Designing a minibinder against a HicB family antitoxin

The surface the binder covers has two parts: a stretch of β-strands with adjoining loops, and a helical face that mixes nonpolar side chains with polar and acidic ones. It belongs to a bacterial HicB family antitoxin from a type II toxin-antitoxin system. The binder is a helical protein of 92 residues.

Target sequence: MKIRITEEIWKEGNMYVSYCPELDIASCGEDVSQAKKNLMEAILINIEETKKVGTFEQFIEDCGLEEINADILSVRKELVGFTPIEVPV

Starting binder: QLDPEEKQAILRIATRIVFYFARRIKRAHRNGDDEEIDEAVEEFLTHLEEVLQDLPPEYRSFFLRLVERLFHVAVQNPNPPEALEEFLEELR

Computed backbone of the complex, before any changes:
């Protein structure tokens, strides 16, 4: 069983912020590689702890993840792009 | 003994608090801003104390274990600031 999630990486000054919108978990790092690694570890800790306390299925359901095939849990929406726009104020 | 739904809520809180303060501390460290590091650590410990005051005593060690574990990976450094280590040791 796998979960399909999104890894957003944002540059913030001289560091990087990583975010998983499906799970609402964030982390950070001094470079892209570190931010990605730290996010994965935060996600894995959350998954492990929810399994230990017996709330893993509820956690997944609360995040909106559902079985899309025999082996993958995912949200019911798909990322199609990011487009920066500038709005006059 | 301990309510699983309450443990899950505690995990959420620990994860959010650790991210917020680890981000502030790492940014301050990158900027060479030792005063902001000290402020961020002090505010972190204050927030931990506030959460601990609101938790039933039987949940406190669970919460602190999560904070320690999450903070360790968030800063990528096994050596957290000394003030944080002293605070965690006093609560064990």
């Amino acid at each position: 069983m796998k979960i399909r999630i999104t890894e957003e990486i944002w540059k913030e000054g001289n560091m990087y912020v990583s975010y998983c919108p499906e799970l609402d978990i964030a982390s950070c790092g001094e470079d892209v590689s570190q931010a990605k690694k730290n996010l994965m570890e935060a996600i894995l800790i959350n998954i492990e702890e929810t399994k230990k306390v017996g709330t893993f299925e509820q956690f997944i359901e609360d995040c909106g993840l559902e079985e899309i095939n025999a082996d993958i849990l995912s949200v019911r929406k798909e990322l199609v792009g990011f487009t920066p726009i500038e709005v006059p104020v | 003994q301990l309510d699983p739904e309450e443990k899950q809520a505690i995990l959420r809180i620990a994860t959010r608090i650790v991210f917020y303060f680890a981000r502030r501390i790492k940014r301050a460290h990158r900027n060479g801003d030792d005063e902001e590091i000290d402020e961020a650590v002090e505010e972190f410990l204050t927030h931990l104390e506030e959460v601990l005051q609101d938790l039933p005593p039987e949940y406190r060690s669970f919460f602190l274990r999560l904070v320690e574990r999450l903070f360790h990976v968030a800063v990528q450094n096994p050596n957290p600031p000394e003030a944080l280590e002293e605070f965690l040791e006093e609560l064990r």

The binder's first helix runs across both parts, from target V53 and T55, past N46, to M15 and N14. Its third helix lies against target I45 and E49. All structures and outcomes here come from computational prediction, and none is measured in an experiment. Each candidate carries one or more replacements in the binder and is compared with the reference, the best design so far, initially the starting binder.

R16E/K26R may render the binder far less potent than the reference. Binder R16 forms a salt bridge with target D24, while binder K26 rests on target M15, C28 and G29 and hydrogen bonds to Q34. The candidate has no reliably predicted binding position. Glutamate facing D24 could turn attraction into repulsion, but the bulkier arginine at 26 may also contribute.

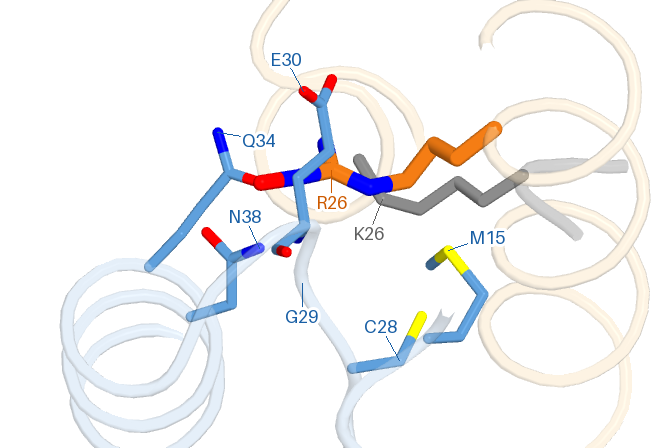
K26R near target M15, C28, G29 and Q34, with the old side chain gray, the new one orange and target residues blue. Each close-up shows one of several predicted models, with close polar atoms joined by dashes; the text goes by what most predictions agree on, which may be fewer bonds.

Versus the reference, R23A/R65M/L70E/V73I is predicted to bind far worse. Alanine at 23 gives up a salt bridge with target E12, and the binder settles in a different orientation. Binder positions 70 and 73 leave target I45: I73 now meets target Y19 and A26, E70 only grazes the strands, and M65 reaches target M15. A charge on the nonpolar face of the third helix is one plausible cause.

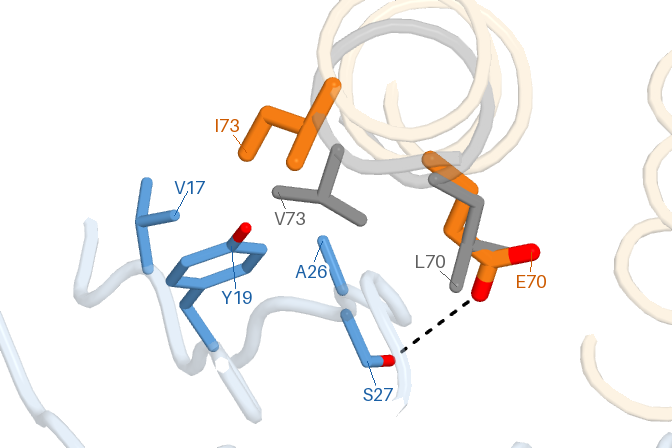
V73I and L70E near target V17, Y19, A26 and S27, with the old binder superposed on the new pose.

Put simply, P4A/L11R/R30V/A83S makes the modelled binder stick far less tightly. Binder L11 normally lies against target N46 and E49, and binder R30 hydrogen bonds to the backbone of target N14 and pairs with target E30. Positions 4 and 83 make little or no contact. With no dependable placement for the candidate, we cannot single out a replacement.

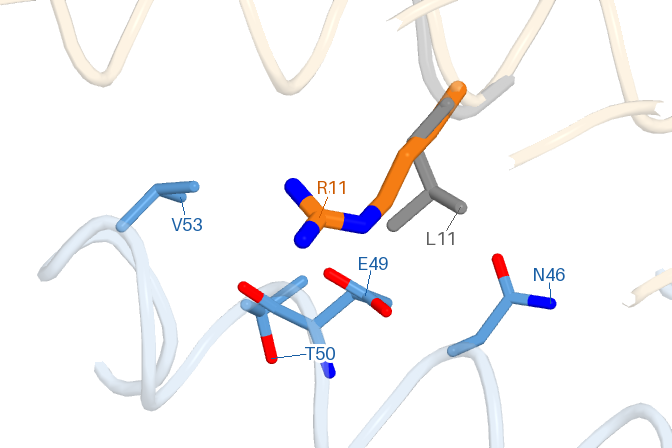
L11R drawn on the reference pose, near target N46, E49, T50 and V53.

With Q8E/K26L, predicted binding goes up. Binder L26 loses lysine's hydrogen bond to target Q34 but keeps the contacts with M15, C28 and G29, a largely nonpolar patch that probably suits leucine. Binder E8 retains the hydrogen bond to target T55 and gains contact with T50, although it lies near the like charge of D62. Either replacement could supply the gain, and both enter the new reference.

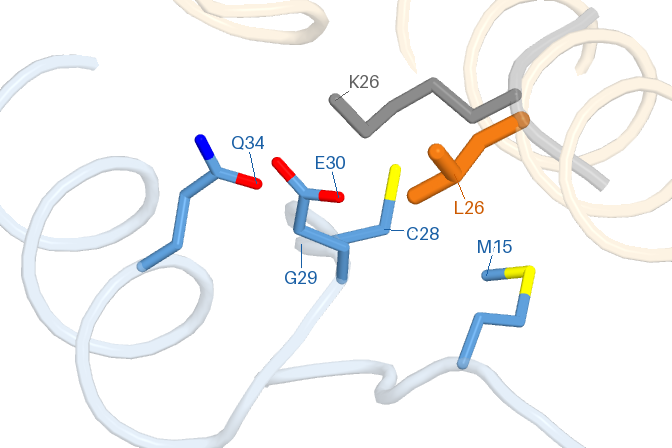
K26L beside target M15, C28, G29 and Q34.

T15V may leave the binder far less potent than the reference. The hydroxyl of binder T15 hydrogen bonds to target N46. Valine has nearly the same shape, with a methyl in place of that hydroxyl, and the model can no longer place the binder with confidence. Since nothing else changes, this is good evidence that N46 needs a polar partner here.

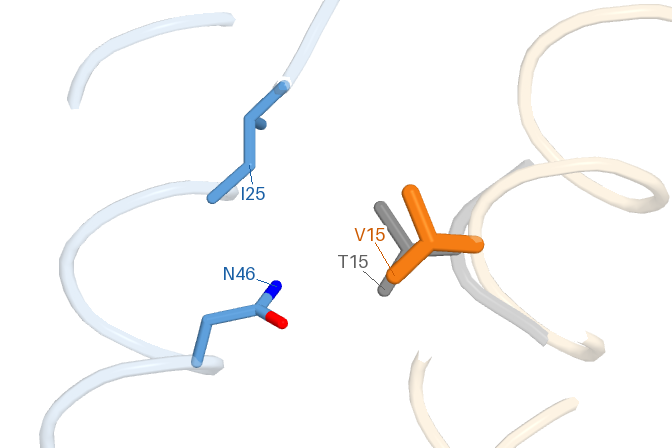
T15V drawn on the reference pose, near target I25 and N46.

Against the reference, P4N/K7Y/R27Q/A74V is expected to bind about equally well. Binder N4 touches target T55 where proline touched V53, Y7 takes over lysine's contact with V53, and V74 stays marginal. Binder Q27 keeps target M15 but loses the salt bridge to E12, suggesting that this ion pair is dispensable or compensated here. These replacements are not kept.

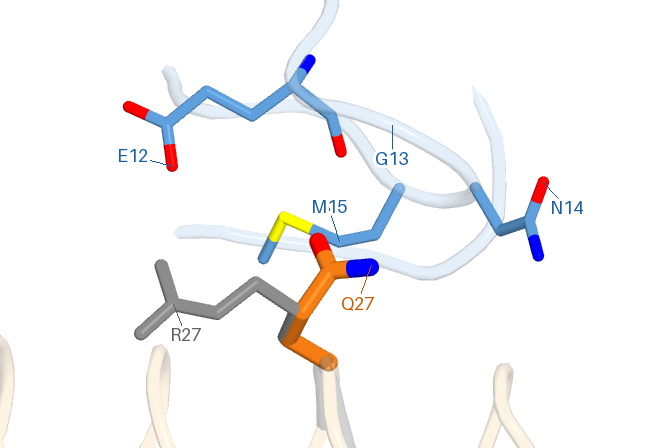
R27Q near target E12, N14 and M15.

In short, K7Y/L11H/R27F/R30Y makes the binder stick far less tightly in the prediction. No convincing complex forms. K7Y has just appeared in a tolerated combination, so suspicion falls on the others: histidine displaces the leucine against target N46 and E49, and aromatic rings replace the arginines paired with target E12 and E30.

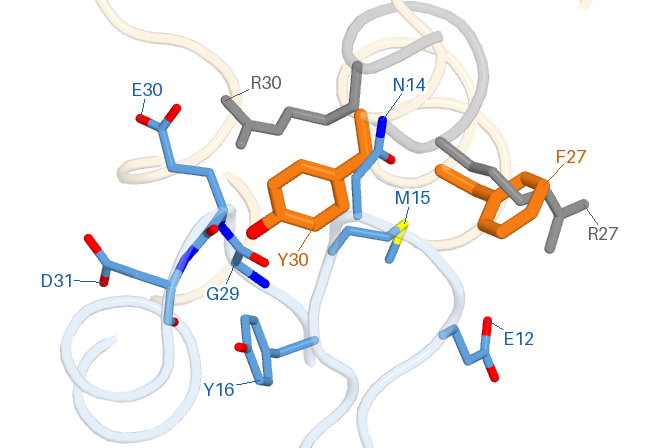
R27F and R30Y drawn on the reference pose, near target E12, N14, M15 and E30.

What happens to computed binding with L11S is that it falls sharply. The model finds no trustworthy position for the binder. Serine is much shorter than leucine and probably cannot fill the space against target N46 and E49. This lone replacement shows how sensitive binder position 11 is.

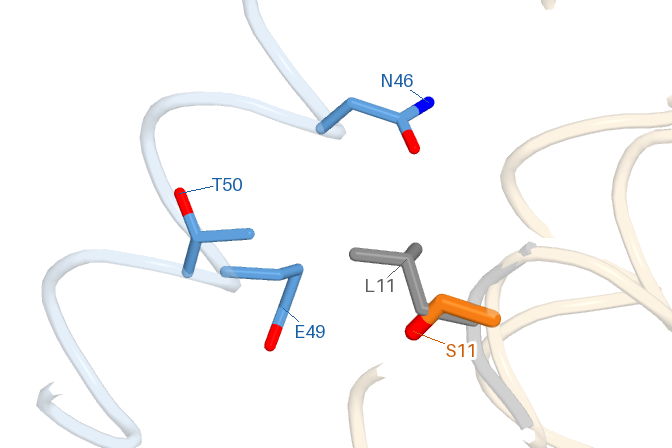
L11S drawn on the reference pose, near target N46, E49 and T50.

L11I/F19P may render the binder far less potent than the reference. Again the placement is uncertain. Binder F19 covers target V17, A26 and S27; proline removes that ring and, lacking a backbone NH, tends to disrupt a helix. Isoleucine also changes the shape presented to target N46 and E49, so the causes cannot be separated.

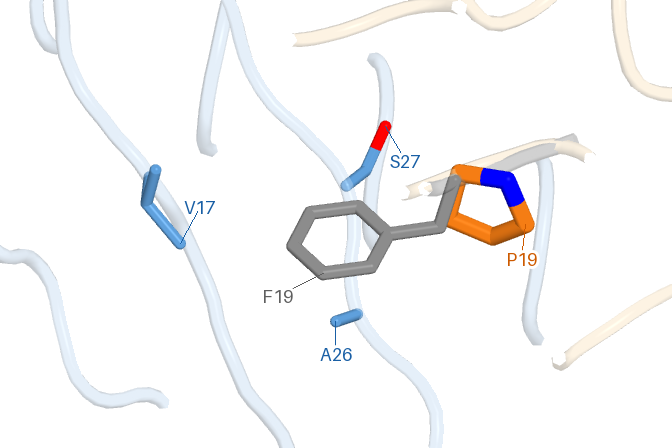
F19P drawn on the reference pose, near target V17, A26 and S27.

Versus the reference, L11M/R30E is predicted to bind worse. Binder M11 keeps target E49 but exchanges N46 for T50. Glutamate at binder position 30 still touches target N14, yet loses arginine's hydrogen bonds and faces target E30 with a like charge. Repulsion is a reasonable explanation, although binder E8 also loses its hydrogen bond to target T55.

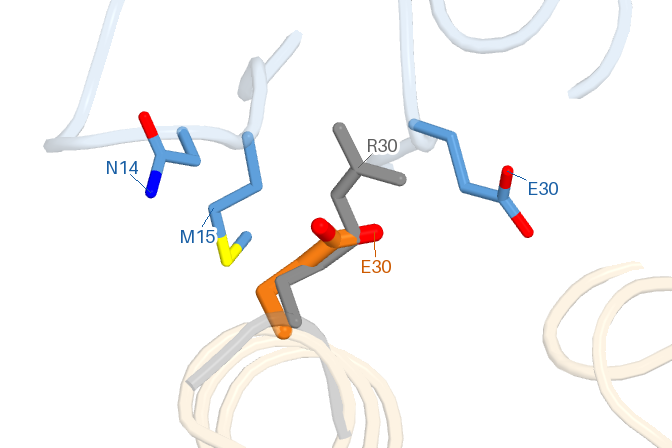
R30E near target N14, M15 and E30.

Put simply, F19M/A74L makes the modelled binder stick much less tightly. Binder M19 still reaches target A26 and S27 but no longer V17, and the hydrogen bond from binder E8 to target T55 disappears. Binder L74, like alanine, only brushes the target. A flexible methionine may cover the strands less well than a broad ring, though its effect is not isolated.

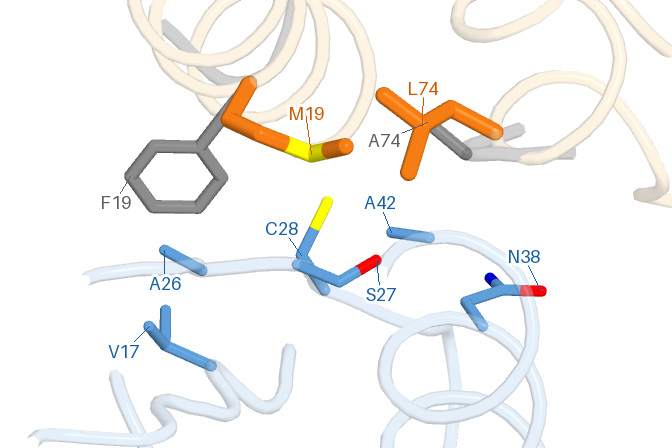
F19M and A74L near target V17, A26, S27, C28 and N38.

With L26K/R30W, predicted binding drops steeply. The restored binder K26 touches target M15 and C28, but neither contacts G29 nor recovers its bond to Q34. Binder W30 keeps only contact with target N14, giving up the hydrogen bonds and salt bridge. The pair seems to sacrifice polar interactions without gaining nonpolar coverage.

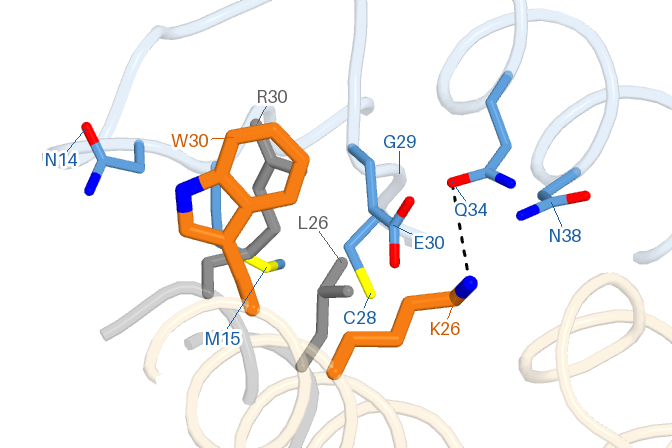
L26K and R30W near target N14, M15, C28, G29 and E30.

R30L may render the binder more potent than the reference. Leucine also gives up arginine's hydrogen bonds to target N14 and salt bridge to target E30, but it lies against both residues and adds M15. Elsewhere, binder V73 regains target I45 and binder R23 loses target V17. Close nonpolar packing apparently outweighs these exposed polar bonds, and fit seems to matter, since tryptophan did not pack against M15. This candidate becomes the reference.

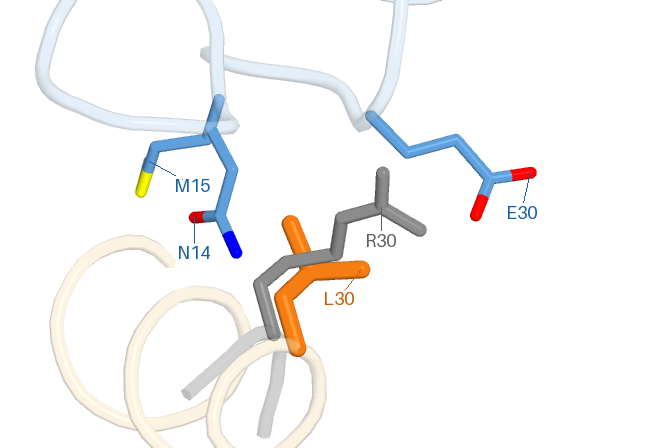
R30L beside target N14, M15 and E30.

Compared with the reference, L11R/T15S/L30R/I37V is expected to bind far worse. The model yields no reliable complex. The candidate undoes the favorable leucine at 30 and alters both binder residues that meet target N46, while position 37 has no steady contact. Serine retains a hydroxyl, so a polar group at 15 does not by itself secure the interface.

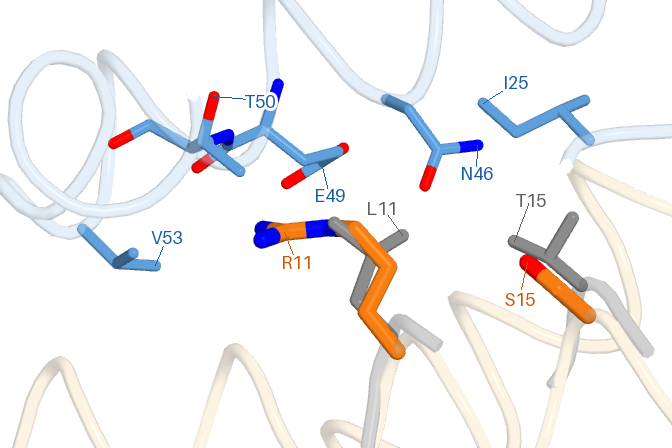
L11R and T15S drawn on the reference pose, near target I25, N46, E49 and T50.

In plain terms, L11N/L26A makes the binder stick far less tightly in the model. Its position becomes uncertain. Asparagine offers less nonpolar surface to target N46 and E49, and alanine leaves less to cover target M15, C28 and G29. Packing probably suffers at both sites.

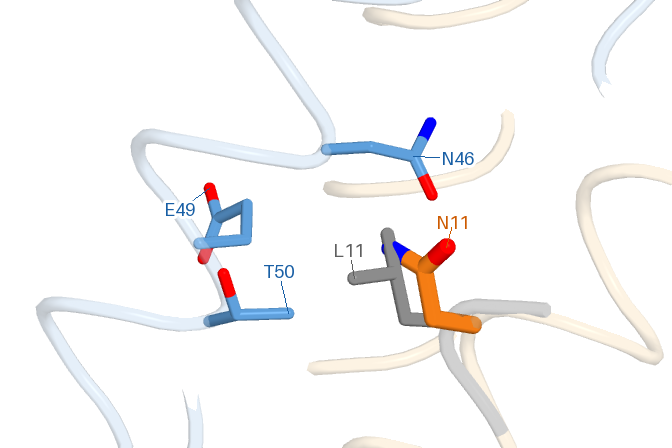
L11N drawn on the reference pose, near target N46, E49 and T50.

What happens to predicted binding with P4T/L11R/T15N/E42A is that it goes up. Binder R11 hydrogen bonds to target N46 and extends to F59, while binder N15 preserves threonine's hydrogen bond to N46. Binder T4 settles against target T55 and Q58, binder K7 gains a hydrogen bond to the backbone of target V53, and binder A42 stays off the interface. Binder R12, meanwhile, lets go of target L23 and F59.

L11R also appears in two candidates that fare far worse, with threonine or serine at 15 and arginine at 30. Its value therefore seems to depend on context, perhaps on N15, although no candidate tests that pairing alone. All four replacements pass into the new reference.

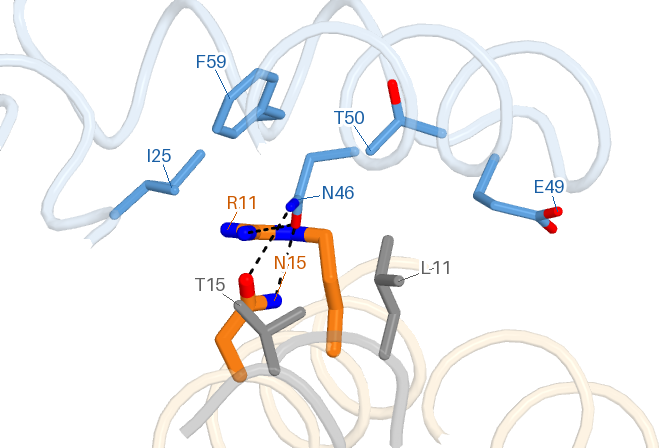
L11R and T15N near target I25, N46, E49 and F59.

V18A may leave the binder about as potent as the reference. Neither valine nor alanine at this binder position makes steady contact with the target. A salt bridge appears between binder R12 and target D62 without a clear benefit, and the reference stands.

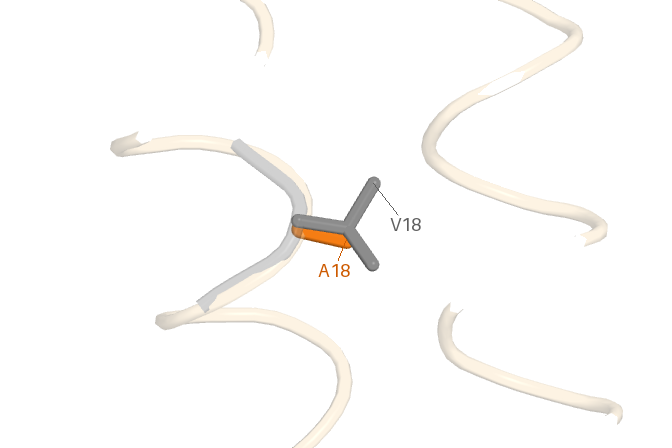
V18A, with no target residue close enough to be drawn.

The best design overall thus carries P4T/Q8E/L11R/T15N/K26L/R30L/E42A. It is predicted to bind far better than the starting binder, with a confidently modelled interface.

Final binder: QLDTEEKEAIRRIANRIVFYFARRILRAHLNGDDEEIDEAVAEFLTHLEEVLQDLPPEYRSFFLRLVERLFHVAVQNPNPPEALEEFLEELR

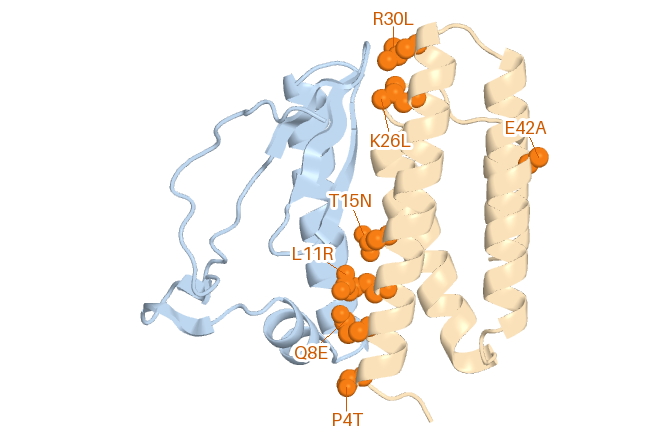
The final complex, with the target pale blue, the binder pale orange and side chains that differ from the start as orange spheres.

The predictions favor a first helix that matches each part of this surface. Target N46 wants a hydrogen-bonding partner at binder position 15, either threonine or, in the best design, asparagine. Beside it, position 11 does best with a substantial side chain: leucine, or arginine in the company of N15 and the other final replacements. Over the strands and loops, the preference is for nonpolar cover, with binder F19 on target V17, A26 and S27, and leucines at 26 and 30 around target M15.

The favored design also keeps binder T4, K7 and E8 against target T55, binder R23 and R27 paired with target E12, binder R69 paired with target E48 and E49, and binder L70 on target I45, though none is tested alone. The clearest things to avoid are serine at 11 and valine at 15. Evidence from combined replacements also argues against losing the ring at 19, placing bulky aromatics at 30, or putting acidic residues at 16, 30 or 70.